The binder covers a surface of Caldicellulosiruptor saccharolyticus thymidylate kinase where a strand and a glycine-containing loop lead into a helix bearing a phenylalanine among charged side chains. Neighbouring helices complete the patch.

Target sequence: MKGKFIVFEGNDGSGKSTQILKVEKYLKEKGYKVVTTREPGGTEVGFRIRKLLLDPAYKMDGLTEALLLAADRNEHVKNVLIPALEDGYVVVCDRYILSSIVYQGIVRGVGVENIIKLNSIFEEKIKPDLYIILTLSPEIALQRLKMAGKNDKLDTENFDFHRKVYNGFKEVSKMFKKCVNIEAEGTVEDVFEKVRKVIDDLLKKR

Starting binder, an 80-residue miniprotein: MSRREVERKKRWVLEAIDDALADGDALPSSIPIFRMKNPDAFLRQAADLGFFDDVAARGYRIEIRYNEDTGTYNALLVRR

Predicted complex (target, then binder):
């Protein structure tokens, strides 16, 4: 494919959204065609799936969550990712398969190998050129989420959940190729310099 | 592209924006709405439906990008 497929992963509160915005601006200033997107909810159908997944009125089994995320991913791969990569864009995607492995595979207990198997059909079509995994200590990440107004659903006795997610991303960074784990402590600019360097190294190999 | 198709696109786009604003989140910097060979029908129908104005009122815009390699236009939702 003419384009490059870059994925940001990591625990909530690690600053992924901020870094994605800075990366987009940086790459556009360097003359790249850039598309940013996300999972779930990067397509029209995916948006409806996202609303179902996030609606607290529905409790669902972890495998059901994984299947809905795979359905969202199918729409996203077909209608967003492949077309942009074929058109020569640098695609910067907020979450992809590693999120499903961590959240559903590890934390919800569906099993890492089951999530890999479920998502194997997408790996035959496209693969990320780079995963940037932003991790931040659960204590700091939870504090950042509280300041952003997300505290009622994430900040009660949720420390154990956030620690499991953090540890899950640290674990998967060792399991898969083309992963770079960046500890997201420090200022936004400190983290961006680390992110920028990794992306520059990827793009220089052309 | 039919008026009904553009109206459906408008509904989900505005809902997605409004959900993100209520949550204190931002949508990605660009989200594809539609890919087309000729944008004229989309532009006309979107204007008639007030799609551009409603998106602008929420701090977003719709951008049409042409790709010479594929000969297609993409309508994208873009953050201002």
């Amino acid at each position: 494919m003419k384009g490059k497929f870059i994925v940001f992963e990591g625990n909530d509160g690690s600053g992924k959204s901020t870094q994605i915005l800075k990366v987009e601006k940086y790459l556009k200033e360097k003359g790249y065609k850039v598309v940013t997107t996300r999972e779930p909810g990067g397509t029209e159908v995916g948006f409806r799936i996202r609303k179902l997944l996030l609606d607290p009125a529905y409790k669902m089994d972890g495998l059901t969550e994984a299947l809905l995320l795979a359905a969202d991913r199918n729409e996203h791969v077909k209608n967003v990712l492949i077309p942009a990569l074929e058109d020569g864009y640098v695609v910067v995607c907020d979450r992809y398969i590693l999120s499903s492995i961590v959240y559903q595979g590890i934390v919800r207990g569906v099993g890492v190998e089951n999530i890999i198997k479920l998502n194997s059909i997408f790996e035959e079509k496209i693969k990320p050129d780079l995963y940037i995994i932003l991790t931040l200590s659960p204590e700091i990440a939870l504090q950042r989420l509280k300041m952003a107004g997300k505290n009622d659903k994430l900040d009660t006795e949720n420390f154990d959940f956030h620690r499991k997610v953090y540890n899950g991303f640290k674990e998967v960074s060792k399991m898969f190729k083309k992963c770079v784990n960046i500890e997201a402590e420090g200022t936004v600019e400190d983290v961006f310099e680390k992110v920028r360097k990794v992306i520059d190294d990827l793009l220089k190999k052309r | 592209m039919s008026r009904r198709e553009v109206e459906r696109k408008k509904r989900w786009v505005l809902e997605a924006i409004d959900d993100a604003l209520a949550d204190g989140d931002a949508l990605p910097s660009s989200i594809p709405i539609f890919r087309m060979k000729n944008p004229d029908a989309f532009l006309r129908q979107a204007a008639d439906l007030g799609f551009f104005d409603d998106v602008a009122a929420r701090g977003y815009r719709i951008e049409i990008r042409y790709n010479e390699d594929t000969g297609t236009y993409n309508a994208l939702l873009v953050r201002r």

All structures and binding outcomes here are computed predictions, and none is measured. Each mutant is compared with the parent, the best binder so far.

## Mutant 1

Trp12, in the binder's first helix, rests against target Thr43, Glu44 and Phe47. How does histidine in place of Trp12 look for binding?

Result: Very poor; predicted binding deteriorates sharply. The mutant cannot be placed reliably on the target, perhaps because the smaller, more polar ring covers too little surface.

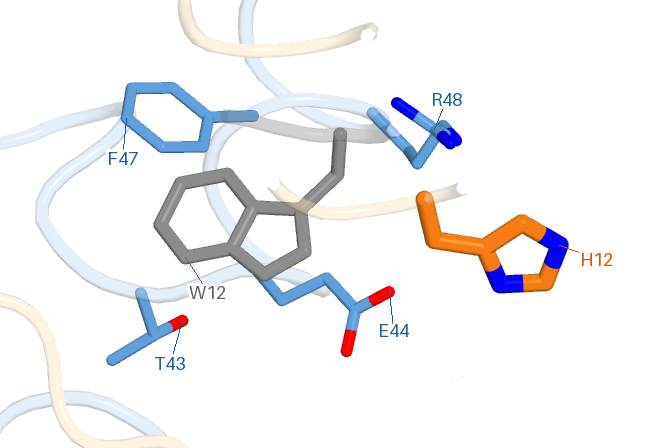
Histidine (orange) in place of binder Trp12 (gray), with target Thr43, Glu44, Phe47 and Arg48 (blue). Throughout, dashed lines are the polar contacts of just the one model drawn; some don't hold up in repeat predictions, and the text doesn't count them.

## Mutant 2

Arginine in place of Trp12, the binder's ring against target Thr43, Glu44 and Phe47, would impair recognition. True?

Result: True, predicted recognition is impaired. The binder shifts, and Arg12 makes a backbone-mediated hydrogen bond with target Arg48. Binder Val13, Asp23 and Asp25 gain contacts while Arg8 and Glu15 lose some. These exchanges apparently cannot replace the ring's packing.

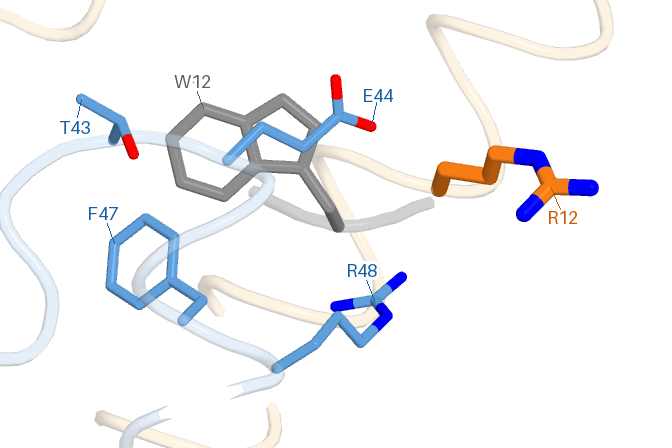
Arginine in place of Trp12, with target Thr43, Glu44, Phe47 and Arg48.

## Mutant 3

Arg8, in the binder's first helix, forms a salt bridge with target Glu44. Is lysine in place of Arg8 predicted to give stronger binding?

Result: No, it appears comparable. Lys8 makes no lasting contact, suggesting that this bridge is dispensable.

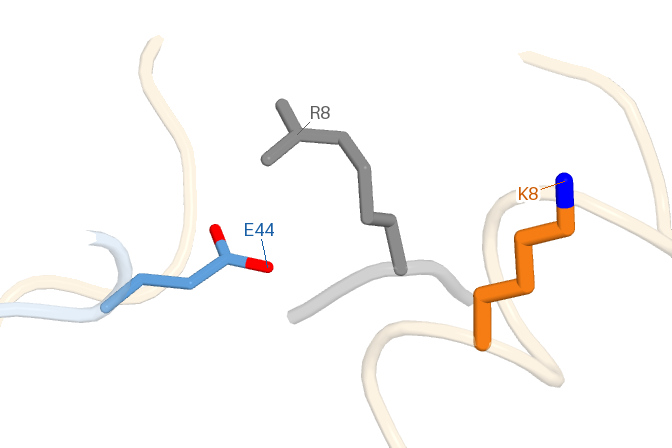
Lysine in place of Arg8, with target Glu44.

## Mutant 4

Is valine in place of binder Trp12, which lies against target Thr43, Glu44 and Phe47, predicted to strengthen or weaken binding?

Result: Predicted to weaken it. No dependable binding arrangement emerges. Valine is hydrophobic but probably too short to span this patch.

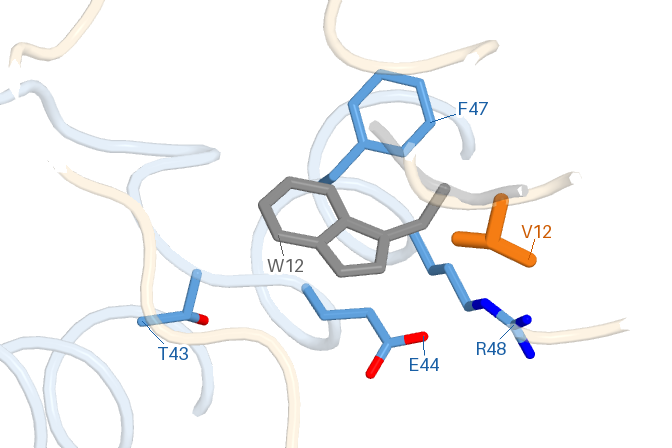
Valine in place of Trp12, with target Thr43, Glu44, Phe47 and Arg48.

## Mutant 5

Asp19, further along the binder's helix, touches target Phe47 and pairs with Lys51. How does glycine in place of Asp19 look for binding?

Result: Unremarkable, with predicted binding essentially unchanged. Gly19 has no steady partner, but a new salt bridge between binder Asp25 and target Arg50 may compensate.

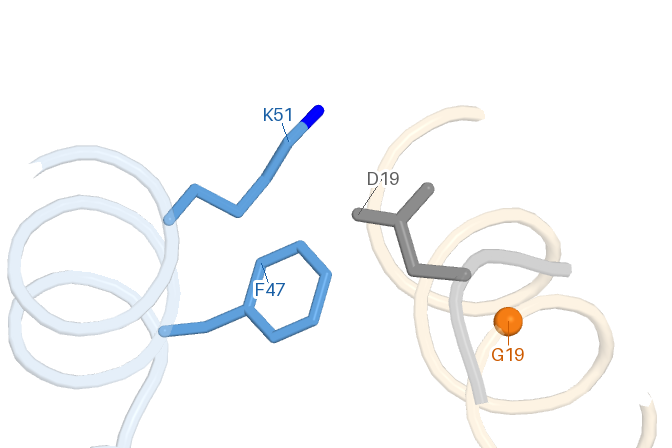
Glycine in place of Asp19, with target Phe47 and Lys51.

## Mutant 6

Ser29, in a binder loop, hydrogen-bonds to target Glu24 and Thr36. Arginine in place of Ser29 would impair recognition. True?

Result: True, modelled recognition suffers. The binder's placement becomes uncertain, possibly because a long, charged side chain fits badly where a small hydroxyl sits.

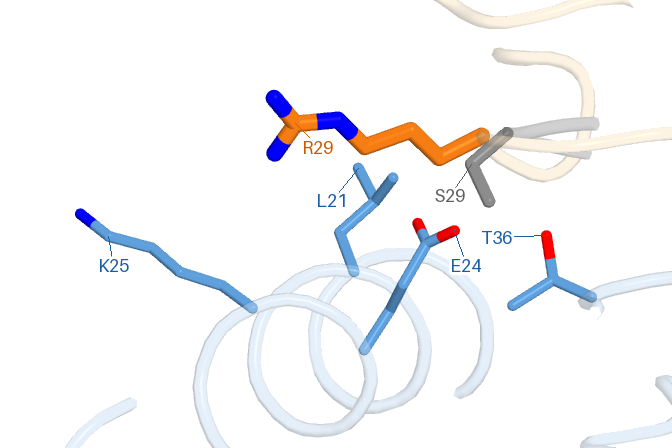
Arginine in place of Ser29, with target Leu21, Glu24, Lys25 and Thr36.

## Mutant 7

Thr70, in another binder loop, grazes target Asp87. Is histidine in place of Thr70 predicted to give stronger binding?

Result: No, it looks much the same. His70 only brushes target Glu86, so this position seems peripheral.

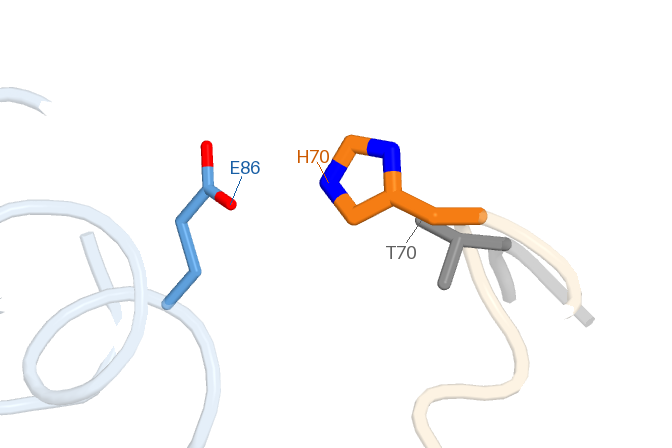
Histidine in place of Thr70, with target Glu86 and the parent overlaid on the mutant's pose.

## Mutant 8

Pro32, in the binder's first strand, sits against target Val80. Is leucine in place of Pro32 predicted to strengthen or weaken binding?

Result: Predicted to strengthen it, and this mutant becomes the parent. Leu32 lightly touches target Val35, Asn79 and Val80, and binder Ser30 gains hydrogen bonds to target Glu24 and Lys28. Removing proline may let the strand settle better. That apparently outweighs binder Pro28 leaving target Thr37 and binder Arg11 approaching the target's like-charged Arg48.

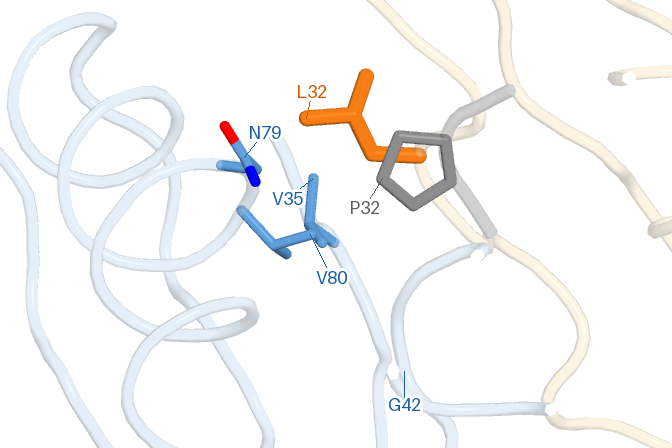
Leucine in place of Pro32, with target Val35, Gly42, Asn79 and Val80.

## Mutant 9

Asn67, in the binder's second strand, lies against target Asp87 and hydrogen-bonds to its backbone. How does aspartate in place of Asn67 look for binding?

Result: Poor; predicted binding deteriorates. Asp67 holds no stable contact and binder Ser30 loses its new hydrogen bonds, although Pro28 regains target Thr37. Aspartate lacks the amide's hydrogen-bond donor and is probably repelled by target Asp87.

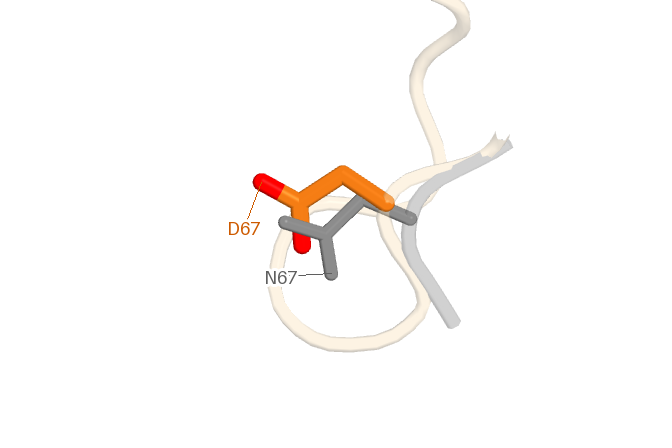
Aspartate in place of Asn67, with the parent overlaid on the mutant's pose.

## Mutant 10

In the current parent, Ser29 hydrogen-bonds to target Glu24. Aspartate in place of Ser29 would impair recognition. True?

Result: True, recognition is expected to suffer. Asp29 forms a salt bridge with target Lys28 and backbone-mediated hydrogen bonds with Glu24 and Thr36, but presses its negative charge close to Glu24. Binder Asp19 also leaves target Phe47. With either charge faring worse, a small neutral residue seems preferable.

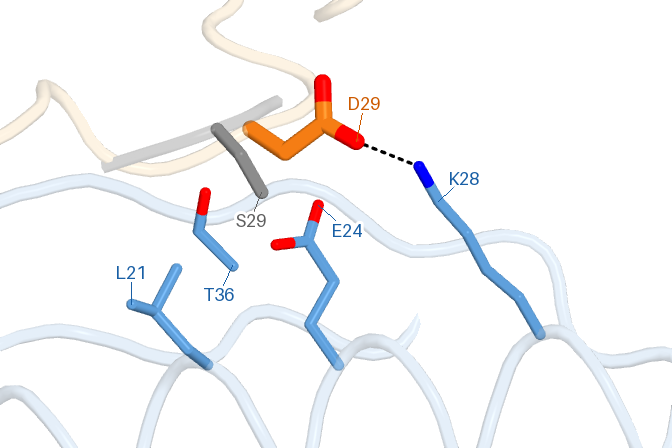
Aspartate in place of Ser29, with target Leu21, Glu24, Lys28 and Thr36.

## Mutant 11

Glu15, in the binder's first helix, leans on target Phe47 and forms a salt bridge with Arg48. Is asparagine in place of Glu15 predicted to give stronger binding?

Result: No, predicted binding is weaker. Asn15 still meets target Phe47, so the missing bridge is a likely cause. A hydrogen bond from binder Thr70 to target Asp87 also disappears.

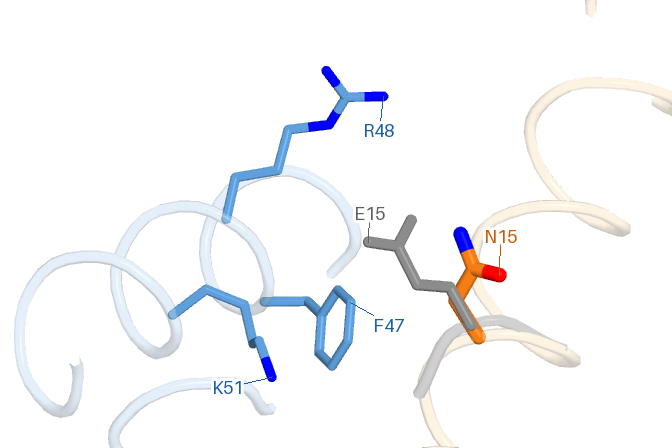
Asparagine in place of Glu15, with target Phe47, Arg48 and Lys51.

## Mutant 12

Is glutamine in place of binder Glu15, the partner of target Phe47 and Arg48, predicted to strengthen or weaken binding?

Result: Predicted to weaken it. Gln15 keeps the ring contact but loses the bridge. Glutamine matches glutamate in length, which points to charge as the missing feature.

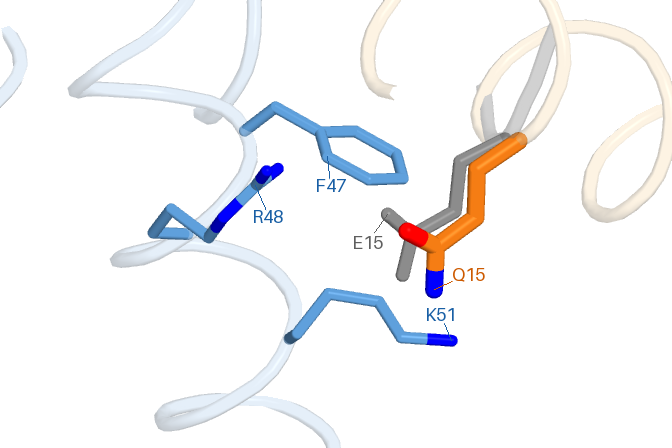
Glutamine in place of Glu15, with target Phe47, Arg48 and Lys51.

## Mutant 13

How does lysine in place of binder Glu15, again beside target Phe47 and Arg48, look for binding?

Result: Poor; computed binding declines. Lys15 still touches target Phe47 but trades the salt bridge for probable repulsion from target Lys51. Binder Thr70 also loses its hydrogen bond to target Asp87.

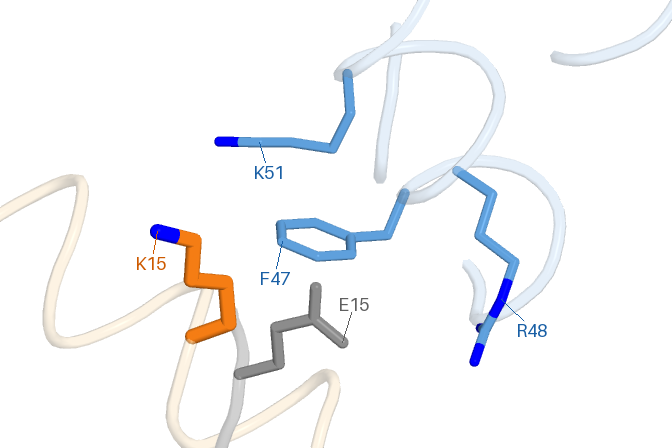
Lysine in place of Glu15, with target Phe47, Arg48 and Lys51.

## Mutant 14

The parent's Trp12 still covers target Thr43, Glu44 and Phe47. Glutamate in place of Trp12 would impair recognition. True?

Result: True, predicted recognition is severely impaired, with no trustworthy placement of the binder. Glutamate likely both forfeits the broad packing and repels target Glu44.

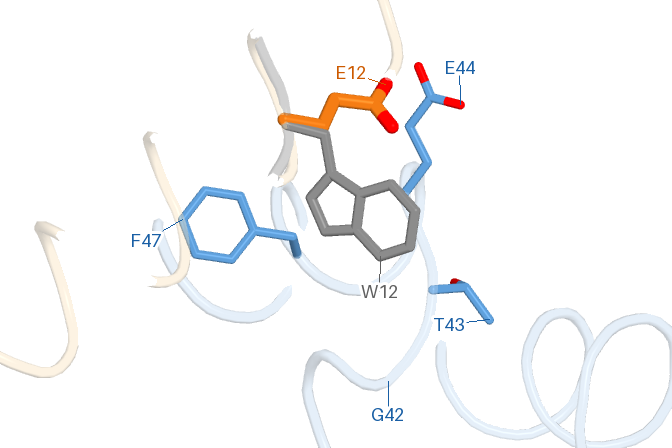
Glutamate in place of Trp12, overlaid on the parent's pose, with target Gly42, Thr43, Glu44 and Phe47.

## Mutant 15

Ala16, in the binder's first helix, touches target Phe47. Is methionine in place of Ala16 predicted to give stronger binding?

Result: Yes, predicted binding is stronger, and the mutation joins Leu32 in the parent. Met16 touches the same residue, so no new partner explains the gain. Its longer, flexible side chain may cover the ring more fully.

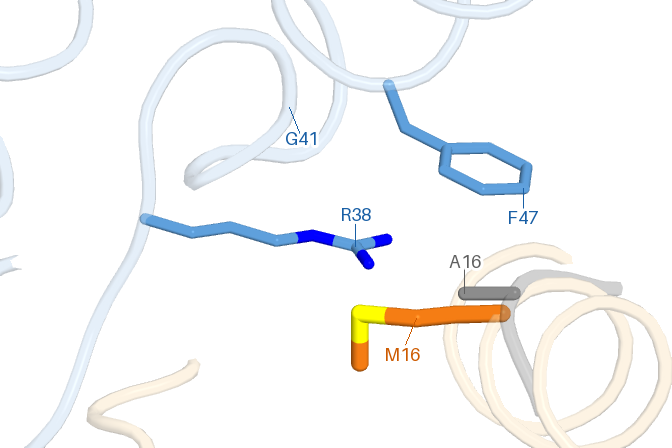
Methionine in place of Ala16, with target Arg38, Gly41 and Phe47.

## Mutant 16

Ile31, in the binder's first strand, just reaches target Thr36. Is methionine in place of Ile31 predicted to strengthen or weaken binding?

Result: Predicted to strengthen it, and the mutation is carried forward. Met31 settles against target Gly42. Binder Pro28 gains packing with target Thr37 and Arg38, and binder Ser30 adds a backbone hydrogen bond to target Thr36. An unbranched side chain may let this segment lie closer.

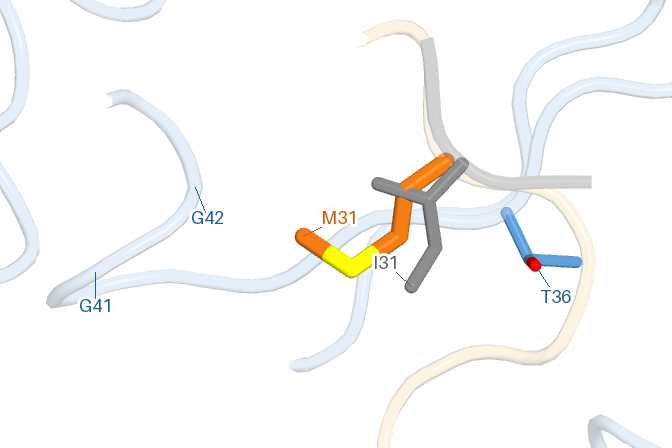
Methionine in place of Ile31, with target Thr36, Gly41 and Gly42.

## Mutant 17

Pro28, in a binder loop, nestles against target Thr36, Thr37 and Arg38. How does alanine in place of Pro28 look for binding?

Result: Poor; modelled binding deteriorates. Ala28 retains only target Thr36, and binder Met31 loses target Gly42. Proline's ring probably supplies both contact surface and a loop shape that positions its neighbours.

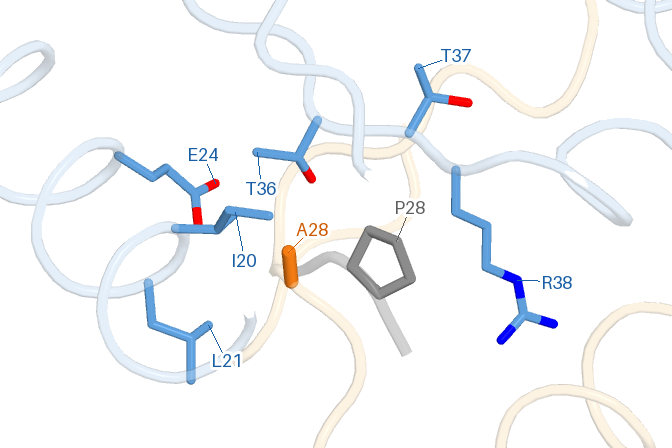
Alanine in place of Pro28, with target residues including Thr36, Thr37 and Arg38.

## The final design

The best design is mutant 16, combining leucine in place of Pro32, methionine in place of Ala16 and methionine in place of Ile31. Its predicted binding is far better than the starting binder's, and its interface is modelled with confidence.

Final sequence: MSRREVERKKRWVLEMIDDALADGDALPSSMLIFRMKNPDAFLRQAADLGFFDDVAARGYRIEIRYNEDTGTYNALLVRR

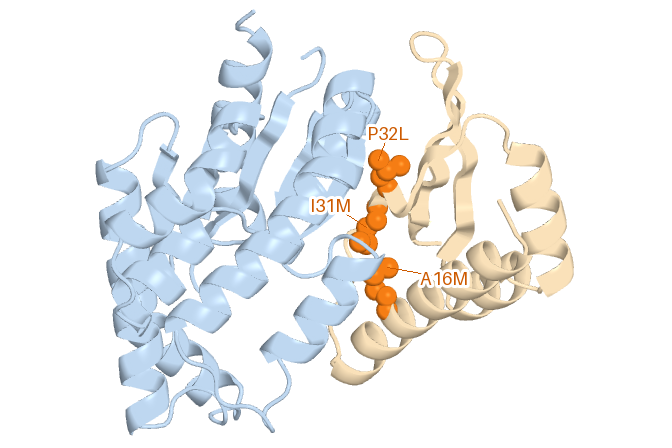
The final complex, with the target pale blue, the binder pale orange, and binder Met16, Met31 and Leu32 as orange spheres.

## What this target wants

On the binder's first helix, the predictions favor a large aromatic side chain, Trp12, across target Thr43, Glu44 and Phe47, with hydrophobic Met16 also against Phe47. They favor a negative charge at binder position 15, facing target Arg48 and Lys51.

Along the target's strand, they favor the binder's rigid Pro28 and small, polar Ser29, followed by Met31 against target Gly42 and binder Leu32 against target Val35 and Val80. Target Asp87 appears suited by a neutral hydrogen-bond donor, binder Asn67.

Binder positions 8, 19 and 70 each tolerate the one replacement tried. The predictions argue against replacing the binder's Trp12, neutralizing or reversing Glu15, trimming Pro28 to alanine, charging position 29 or making position 67 acidic.